Engineer: The surface to be covered on this lactococcin 972 family bacteriocin spans a largely nonpolar helix and a set of strands rich in aromatic side chains.

The target is: MKLLGKSLTTAAAAATLAAGMLATAAPAGAATEPTTPKPIASGMIAFDVDPSSSVTTMAVKDVGGGTWNYGSTITNKGKKRCYSYYFHGSHQHSATAKIGGGSYKVLANAGKSAMATKEAGVAYTCYAYWAVYDN

The starting minibinder is: DKILIIKLAKLELKIVHYLYERRLRIAYYNIMYGDDGDGDDDDEPVRNFKRYALKKQMKKIRAQYYAQVLLIIIVAIILLQ

Predicted structure:
Amino acid sequence: MKLLGKSLTTAAAAATLAAGMLATAAPAGAATEPTTPKPIASGMIAFDVDPSSSVTTMAVKDVGGGTWNYGSTITNKGKKRCYSYYFHGSHQHSATAKIGGGSYKVLANAGKSAMATKEAGVAYTCYAYWAVYDN
Amino acid sequence: DKILIIKLAKLELKIVHYLYERRLRIAYYNIMYGDDGDGDDDDEPVRNFKRYALKKQMKKIRAQYYAQVLLIIIVAIILLQ
Repeated sequence: MKLLGKSLTTAAAAATLAAGMLATAAPAGAATEPTTPKPIASGMIAFDVDPSSSVTTMAVKDVGGGTWNYGSTITNKGKKRCYSYYFHGSHQHSATAKIGGGSYKVLANAGKSAMATKEAGVAYTCYAYWAVYDN
Repeated sequence: DKILIIKLAKLELKIVHYLYERRLRIAYYNIMYGDDGDGDDDDEPVRNFKRYALKKQMKKIRAQYYAQVLLIIIVAIILLQ
């Protein structure tokens, strides 16, 4: 019975180590058929900038388990540049900047930043979006 | 028997600590340099975003590491009974 007891203890310790390694290792998501994923969480905001400001109007929020930063600036050519930056450490995610009927969306894998910008005339309203996907 | 359990727990802690340090380095590079930029000092919103995102991500990684270390210690104590 002594050898069986030692084997059982060794097997239990090995199982614990394997479970711990699975929890520590973040496997890259398996590649699947390319499809447009449905977000599991998303949000948006519409905003204008103070026309007297020469510096970006900024906000930073924790949303959807990630970090969202949005705002706008006036470019050297007198255009309004809207931005949406979104970082999520554990899920695929996206950010979208929209102004003047145009939009730009950036998709990023977990642990990478999605940084989207779009420019149009200063009279237009900025829209910023974020989204989190399953994977 | 008890010596083996202690040696295995020490090995697990060493592996978990190495992976923790690796995750910190990967998070730093992915957040600070992962967008092809080399640090744009003229773009304050990008700099503020990266700094805040890095702070939050490193906090999460550290919390997960402490949870793993605690779990390994608890399991070892149970097995030494």

Analyst: Every structure and outcome here is computed, with effects on binding inferred from models of the complex rather than measured. The starting design has no reliable placement on the target.

Engineer: What happens with I to E at position 5 and F to I at position 49 of the binder?

Analyst: The calculation disfavors this mutant. The first helix gains a charge and the second loses an aromatic ring, but neither design docks convincingly, so contacts cannot explain it.

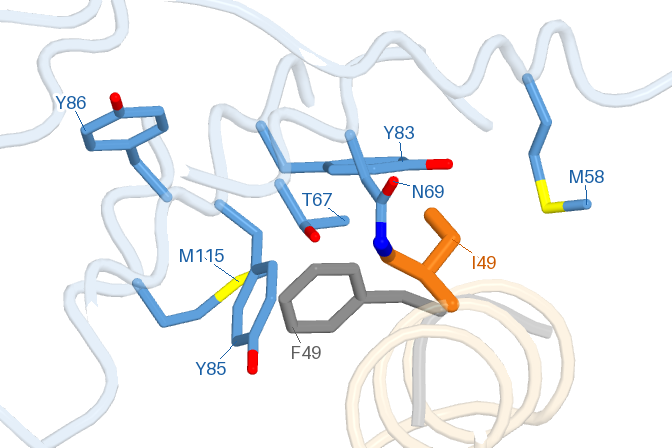
F to I at position 49, with the old side chain gray, the new one orange, and target residues including T67 and Y85 blue. Here and below, any dashes link polar atoms that lie close in one sampled model; some don't hold up in repeat predictions, and the text doesn't count them.

Engineer: And V to T at position 16 with F to Y at position 49?

Analyst: That pair is disfavored too. Each helix gains a hydroxyl, but the placement remains too uncertain to say what either would meet.

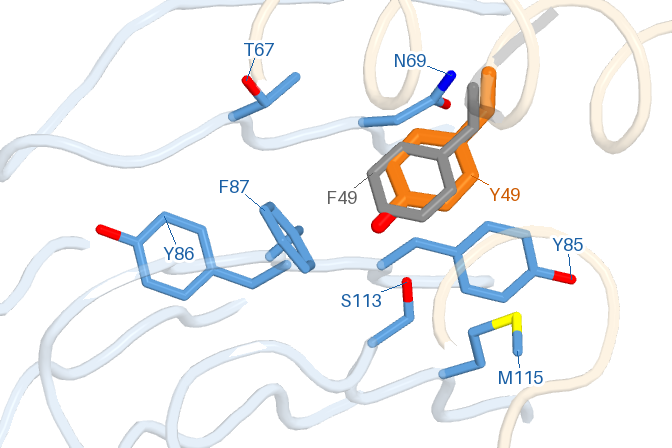
F to Y at position 49, near target Y85, F87 and M115.

Engineer: How about L to R at position 8 and F to E at position 49?

Analyst: It is disfavored against the start. Both helices trade a nonpolar side chain for a charged one, which is costly to bury, though no dependable contacts support that explanation.

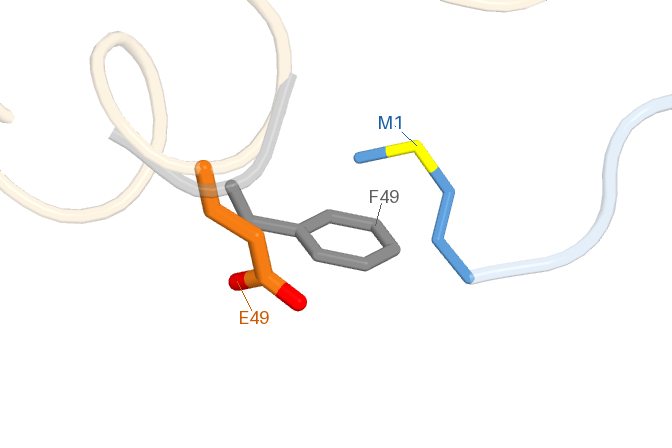
F to E at position 49 with target M1, the old binder overlaid on the new pose.

Engineer: What about L to I at position 8 alone?

Analyst: The calculation has no real preference, so the start stays. The binder's I8 grazes T9 and A13 on the target helix, apparently too lightly to matter.

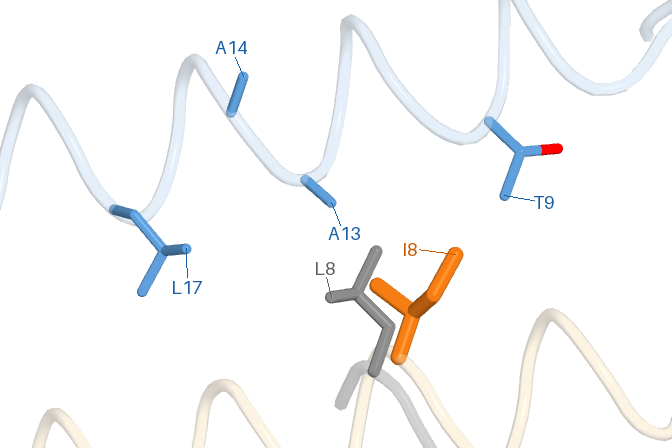
L to I at position 8, beside target T9, A13 and L17.

Engineer: Take D to V at position 35 and N to L at position 48.

Analyst: The result is about level, and neither is kept. Adding nonpolar side chains to the binder's loop and second helix leaves its placement unresolved.

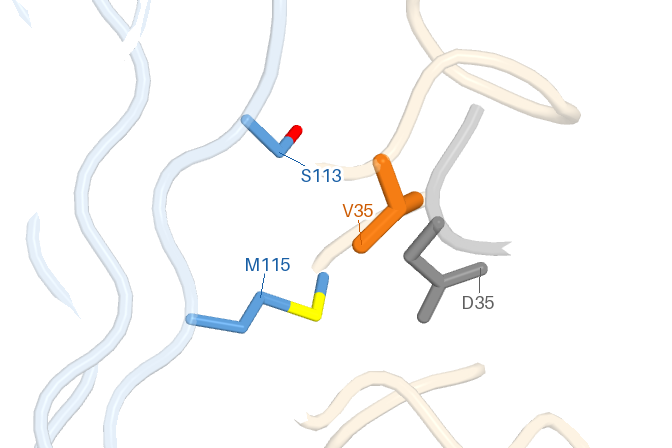
D to V at position 35, near target S113 and M115.

Engineer: What of I to N at position 5 with F to Y at position 49?

Analyst: This mutant is disfavored, again without a trustworthy placement. Every replacement of the binder's F49 so far accompanies a setback, suggesting that phenylalanine matters, although it never changes alone.

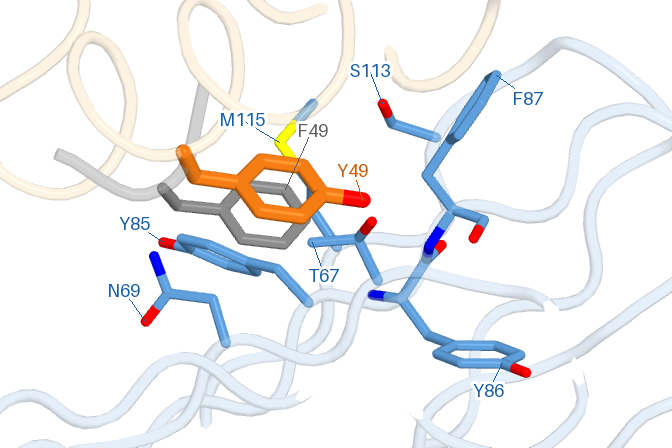
F to Y at position 49, among target T67, N69 and Y85.

Engineer: And E to D at position 12, V to L at position 46 and K to Y at position 56?

Analyst: The calculation disfavors the trio. An acid shortens in the first helix and two side chains get bulkier in the second, but there are no reliable contacts to interpret.

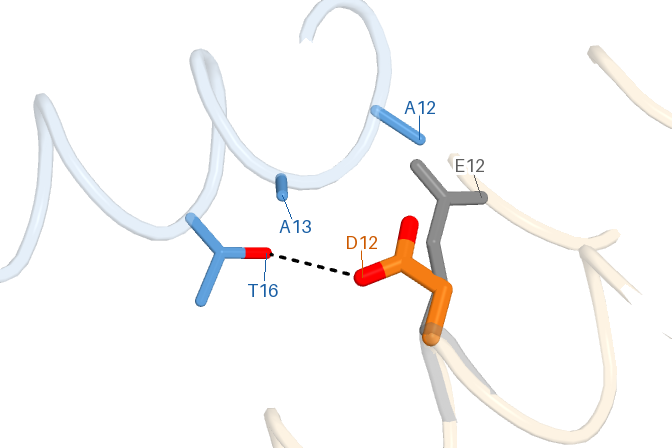
E to D at position 12 near target A12, A13 and T16, the old binder overlaid on the new pose.

Engineer: How does K to N at position 56 fare?

Analyst: It is strongly favored and becomes the best design so far. The binder now has a credible placement, with N56 in its second helix hydrogen bonding to target D62 and T67. A short amide that both donates and accepts hydrogen bonds plausibly fits this polar patch better than a long, flexible lysine.

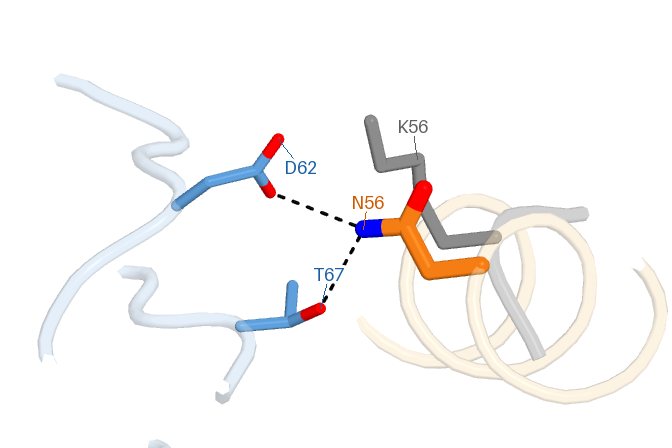
K to N at position 56, with target D62 and T67.

Engineer: Building on that, what about D to E at position 36 and P to N at position 45?

Analyst: The calculation favors them, and both carry forward. In the binder's loop, D36 has no lasting contact, whereas E36 rests against target A108 and pairs its backbone with those of S113 and M115. Nearby, binder D38 gains packing with target Y104, a backbone hydrogen bond with M115 and a hydrogen bond to T117.

In the second helix, N45 keeps proline's contact with target Y83 but loses its backbone hydrogen bond to N69. Binder D43 also loses a salt bridge to target R81. The loop's strand-like pairing probably outweighs these losses, though neither mutation is isolated.

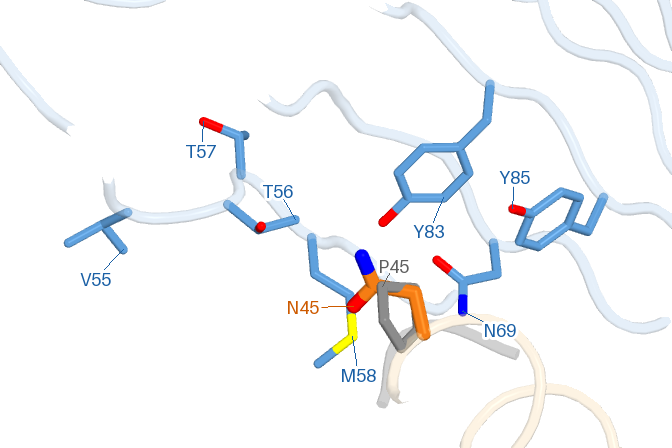
P to N at position 45, near target N69, Y83 and Y85.

Engineer: What follows from N to Y at position 45 and Y to L at position 52?

Analyst: That mutant is strongly disfavored. Binder residue 45 leaves target Y83 to touch and hydrogen bond with T56, while L52 meets target V60 and T67 as tyrosine does. Losing Y83 or shrinking residue 52 may be costly, even though binder D38 gains a hydrogen bond to the target's T117 backbone.

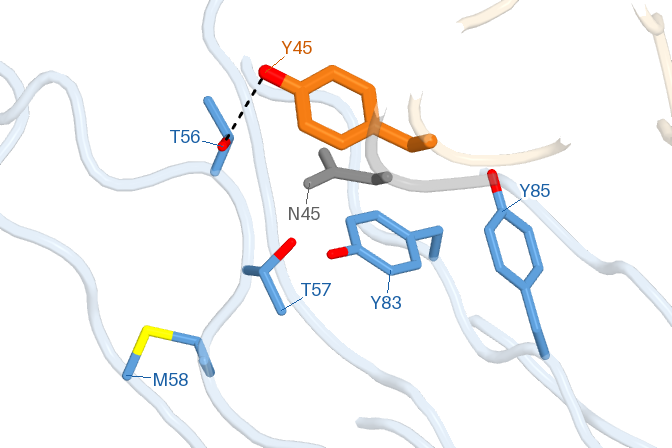
N to Y at position 45, near target T56 and Y83.

Engineer: And N to P at position 45 with V to A at position 46?

Analyst: It makes little difference, so the best design so far stands. Proline restores the backbone hydrogen bond to target N69, and the salt bridge to R81 returns. The smaller A46 still touches target Y85 but no longer M115, so gains and losses may cancel.

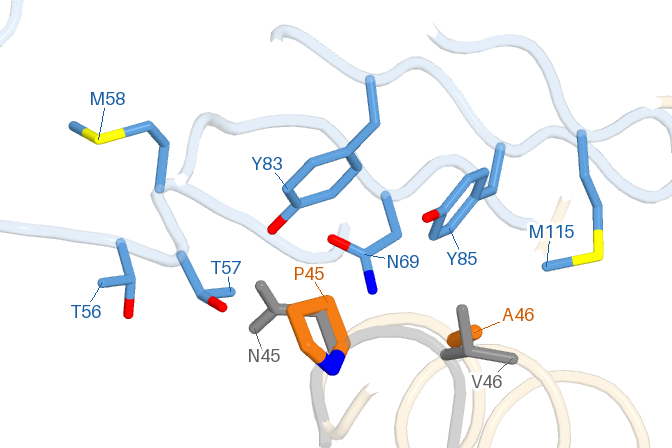
N to P at position 45 and V to A at position 46, with target N69, Y83, Y85 and M115.

Engineer: How about D to E at position 1 and D to Y at position 38?

Analyst: The pair is disfavored. Binder Y38 keeps the backbone pairing with target M115 but loses aspartate's packing against Y104 and T117 and its hydrogen bond to T117. This site seems to suit a small polar side chain, although binder residue 1 also loses a faint contact with target K6.

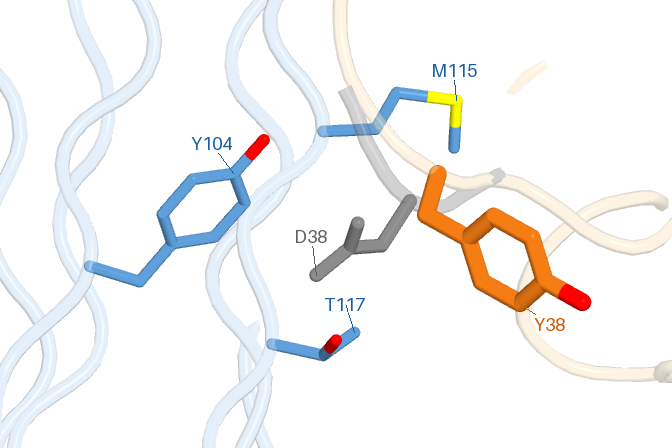
D to Y at position 38, with target Y104, M115 and T117.

Engineer: Consider L to I at position 8 with K to A at position 60.

Analyst: The calculation strongly disfavors it. Alanine cannot make the hydrogen bond from binder K60 to the backbone of target G65. Along the target helix, binder residue 8 goes from brushing T10 and L17 to resting against A13, binder I5 gains T9, and binder L79 loses A13. The same mutation at position 8 is neutral in the starting design, so losing lysine is the likelier cause, though the backgrounds differ.

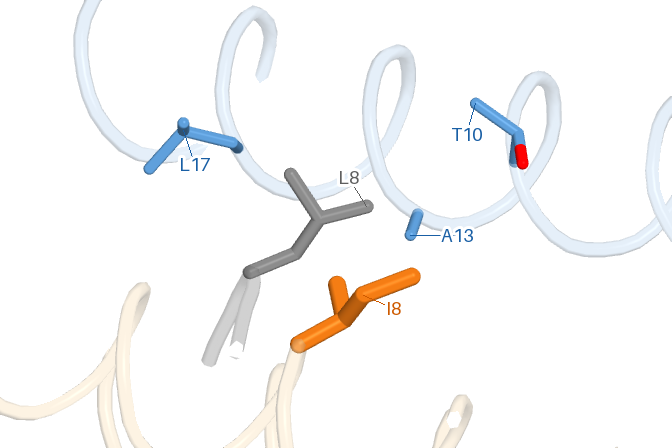
L to I at position 8, with target T10, A13 and L17.

Engineer: What about E to F at position 36 and Q to M at position 57?

Analyst: They are heavily disfavored, and the binder's placement becomes uncertain. In the best design so far, E36 lies against target A108 and pairs with the S113 and M115 backbones, while Q57 touches target F87. Either nonpolar replacement could upset that arrangement.

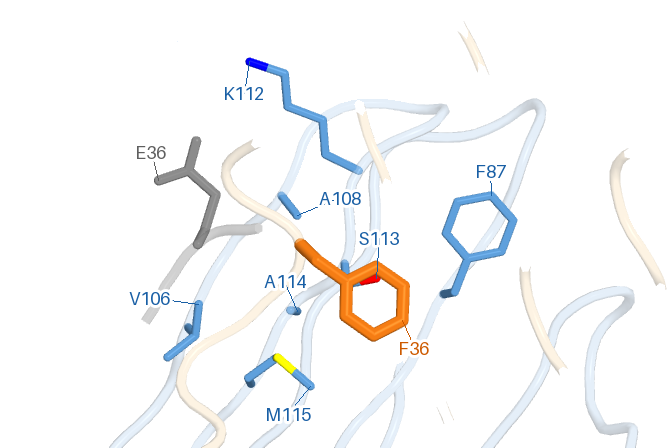
E to F at position 36 near target A108, S113 and M115, the mutant overlaid on the earlier design's pose.

Engineer: And D to N at position 38 with G to A at position 39?

Analyst: This mutant is favored, making it the best design so far. Binder N38 retains aspartate's contacts and adds a hydrogen bond to the backbone of target T117. Where G39 only skims target M115, A39 sits against both M115 and Y85, although binder K50 loses M115. The amide's ability to donate hydrogen bonds and alanine's added methyl may both help seat the loop.

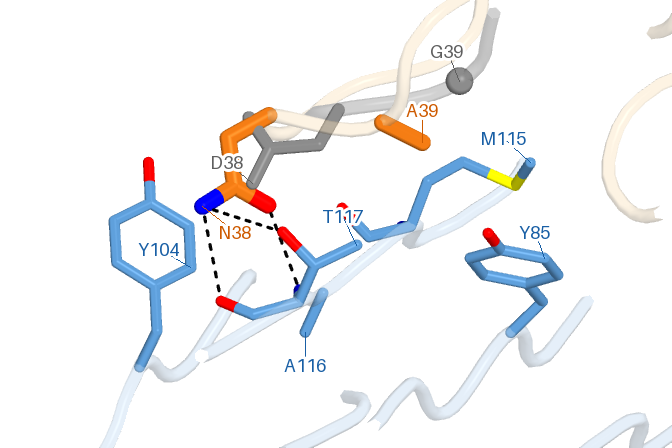
D to N at position 38 and G to A at position 39, with target Y85, Y104, M115 and T117.

Engineer: What comes of D to G at position 35, N to I at position 48 and Y to K at position 52?

Analyst: The calculation favors the combination, and all three are kept. G35 touches target S113 and M115 more lightly than aspartate, while I48 brushes target V60 and N69 where asparagine has no stable partner. K52 preserves tyrosine's packing with target V60 and T67, presumably through its hydrocarbon stem. Target M115 regains binder K50 and loses V46. These modest shifts do not clearly explain the gain.

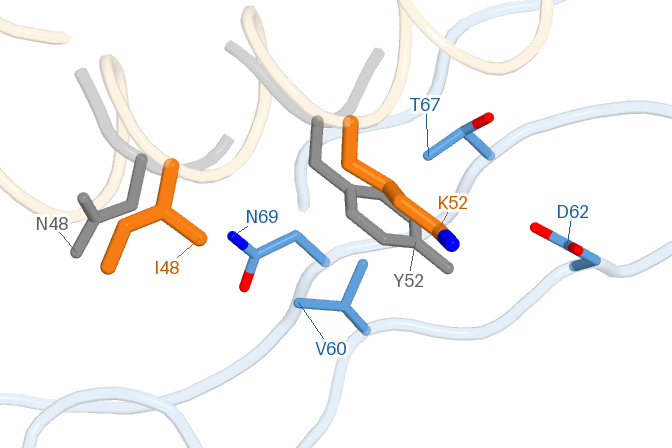
Y to K at position 52 and N to I at position 48, with target V60, D62, T67 and N69.

Engineer: How do F to V at position 49 and Q to N at position 68 fare?

Analyst: They are strongly disfavored, leaving no dependable placement. Binder F49 spreads across target T67, N69, Y85, Y86, F87, S113 and M115, a patch valine is probably too small to fill. Binder Q68 touches and hydrogen bonds to target T24, which the shorter asparagine might not reach, so either mutation could contribute.

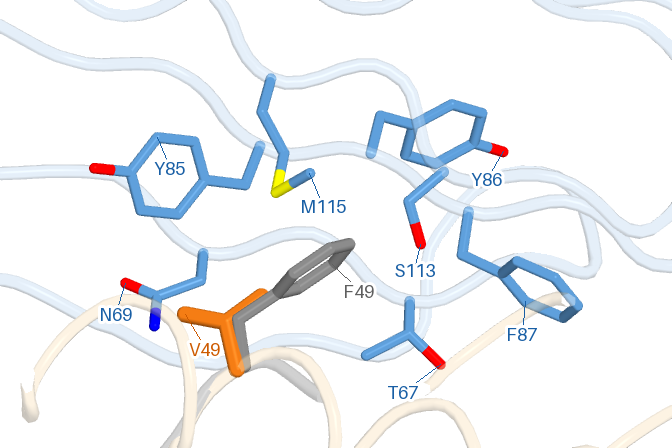
F to V at position 49 near target Y85, F87 and M115, the mutant overlaid on the earlier design's pose.

Engineer: And R to K at position 22, D to N at position 42 and R to K at position 51?

Analyst: The outcome is essentially unchanged, and none is kept. These binder positions make no persistent target contact before or after. Elsewhere, packing lapses between binder Q68 and target T24, and between binder V75 and target T16, at little apparent cost.

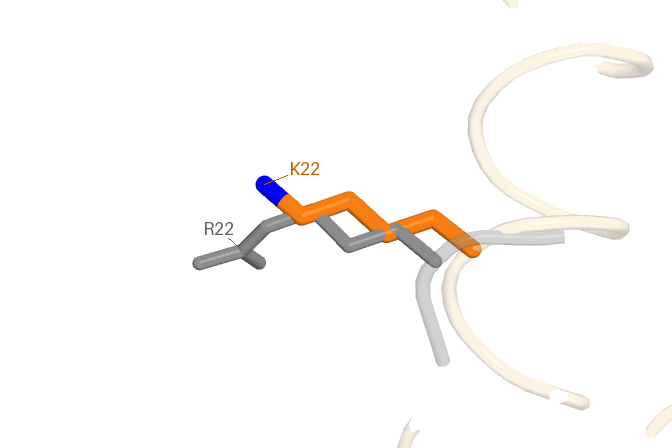
R to K at position 22, with no target residue close enough to draw.

Engineer: Which design is best overall?

Analyst: It is the one carrying G35, E36, N38, A39, N45, I48, K52 and N56, which the calculation strongly favors over the start.

Its sequence is: DKILIIKLAKLELKIVHYLYERRLRIAYYNIMYGGEGNADDDDENVRIFKRKALKNQMKKIRAQYYAQVLLIIIVAIILLQ

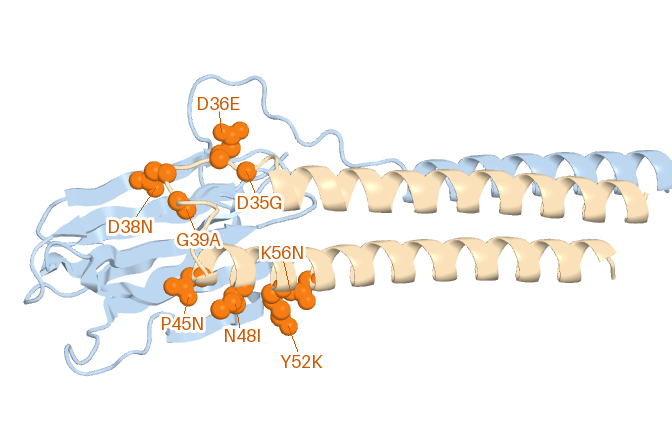
The final complex, with the target pale blue, the binder pale orange and side chains that differ from the start as orange spheres.

Engineer: So what does this target want from a binder?

Analyst: The predictions favor a helix laid across the target's strands, with a short amide at binder position 56 meeting target D62 and T67. That is the only gain traced to a single mutation. Combined mutations point to phenylalanine at 49 for the patch around target Y85 and F87, and a long hydrogen bond donor at 60 for the target's G65 backbone.

They also favor a binder loop that pairs its backbone with target S113 and M115, carrying glutamate at 36, a small polar residue at 38 for target T117, and alanine at 39 against target Y85. On the target helix, the modelled contacts are mostly packing, with binder Q68 hydrogen bonding to T24.

Mutations to avoid include replacing F49, cutting K60 down to alanine, and putting aromatic rings at 36, 38 or 45, although each of those warnings comes from mutants with more than one change.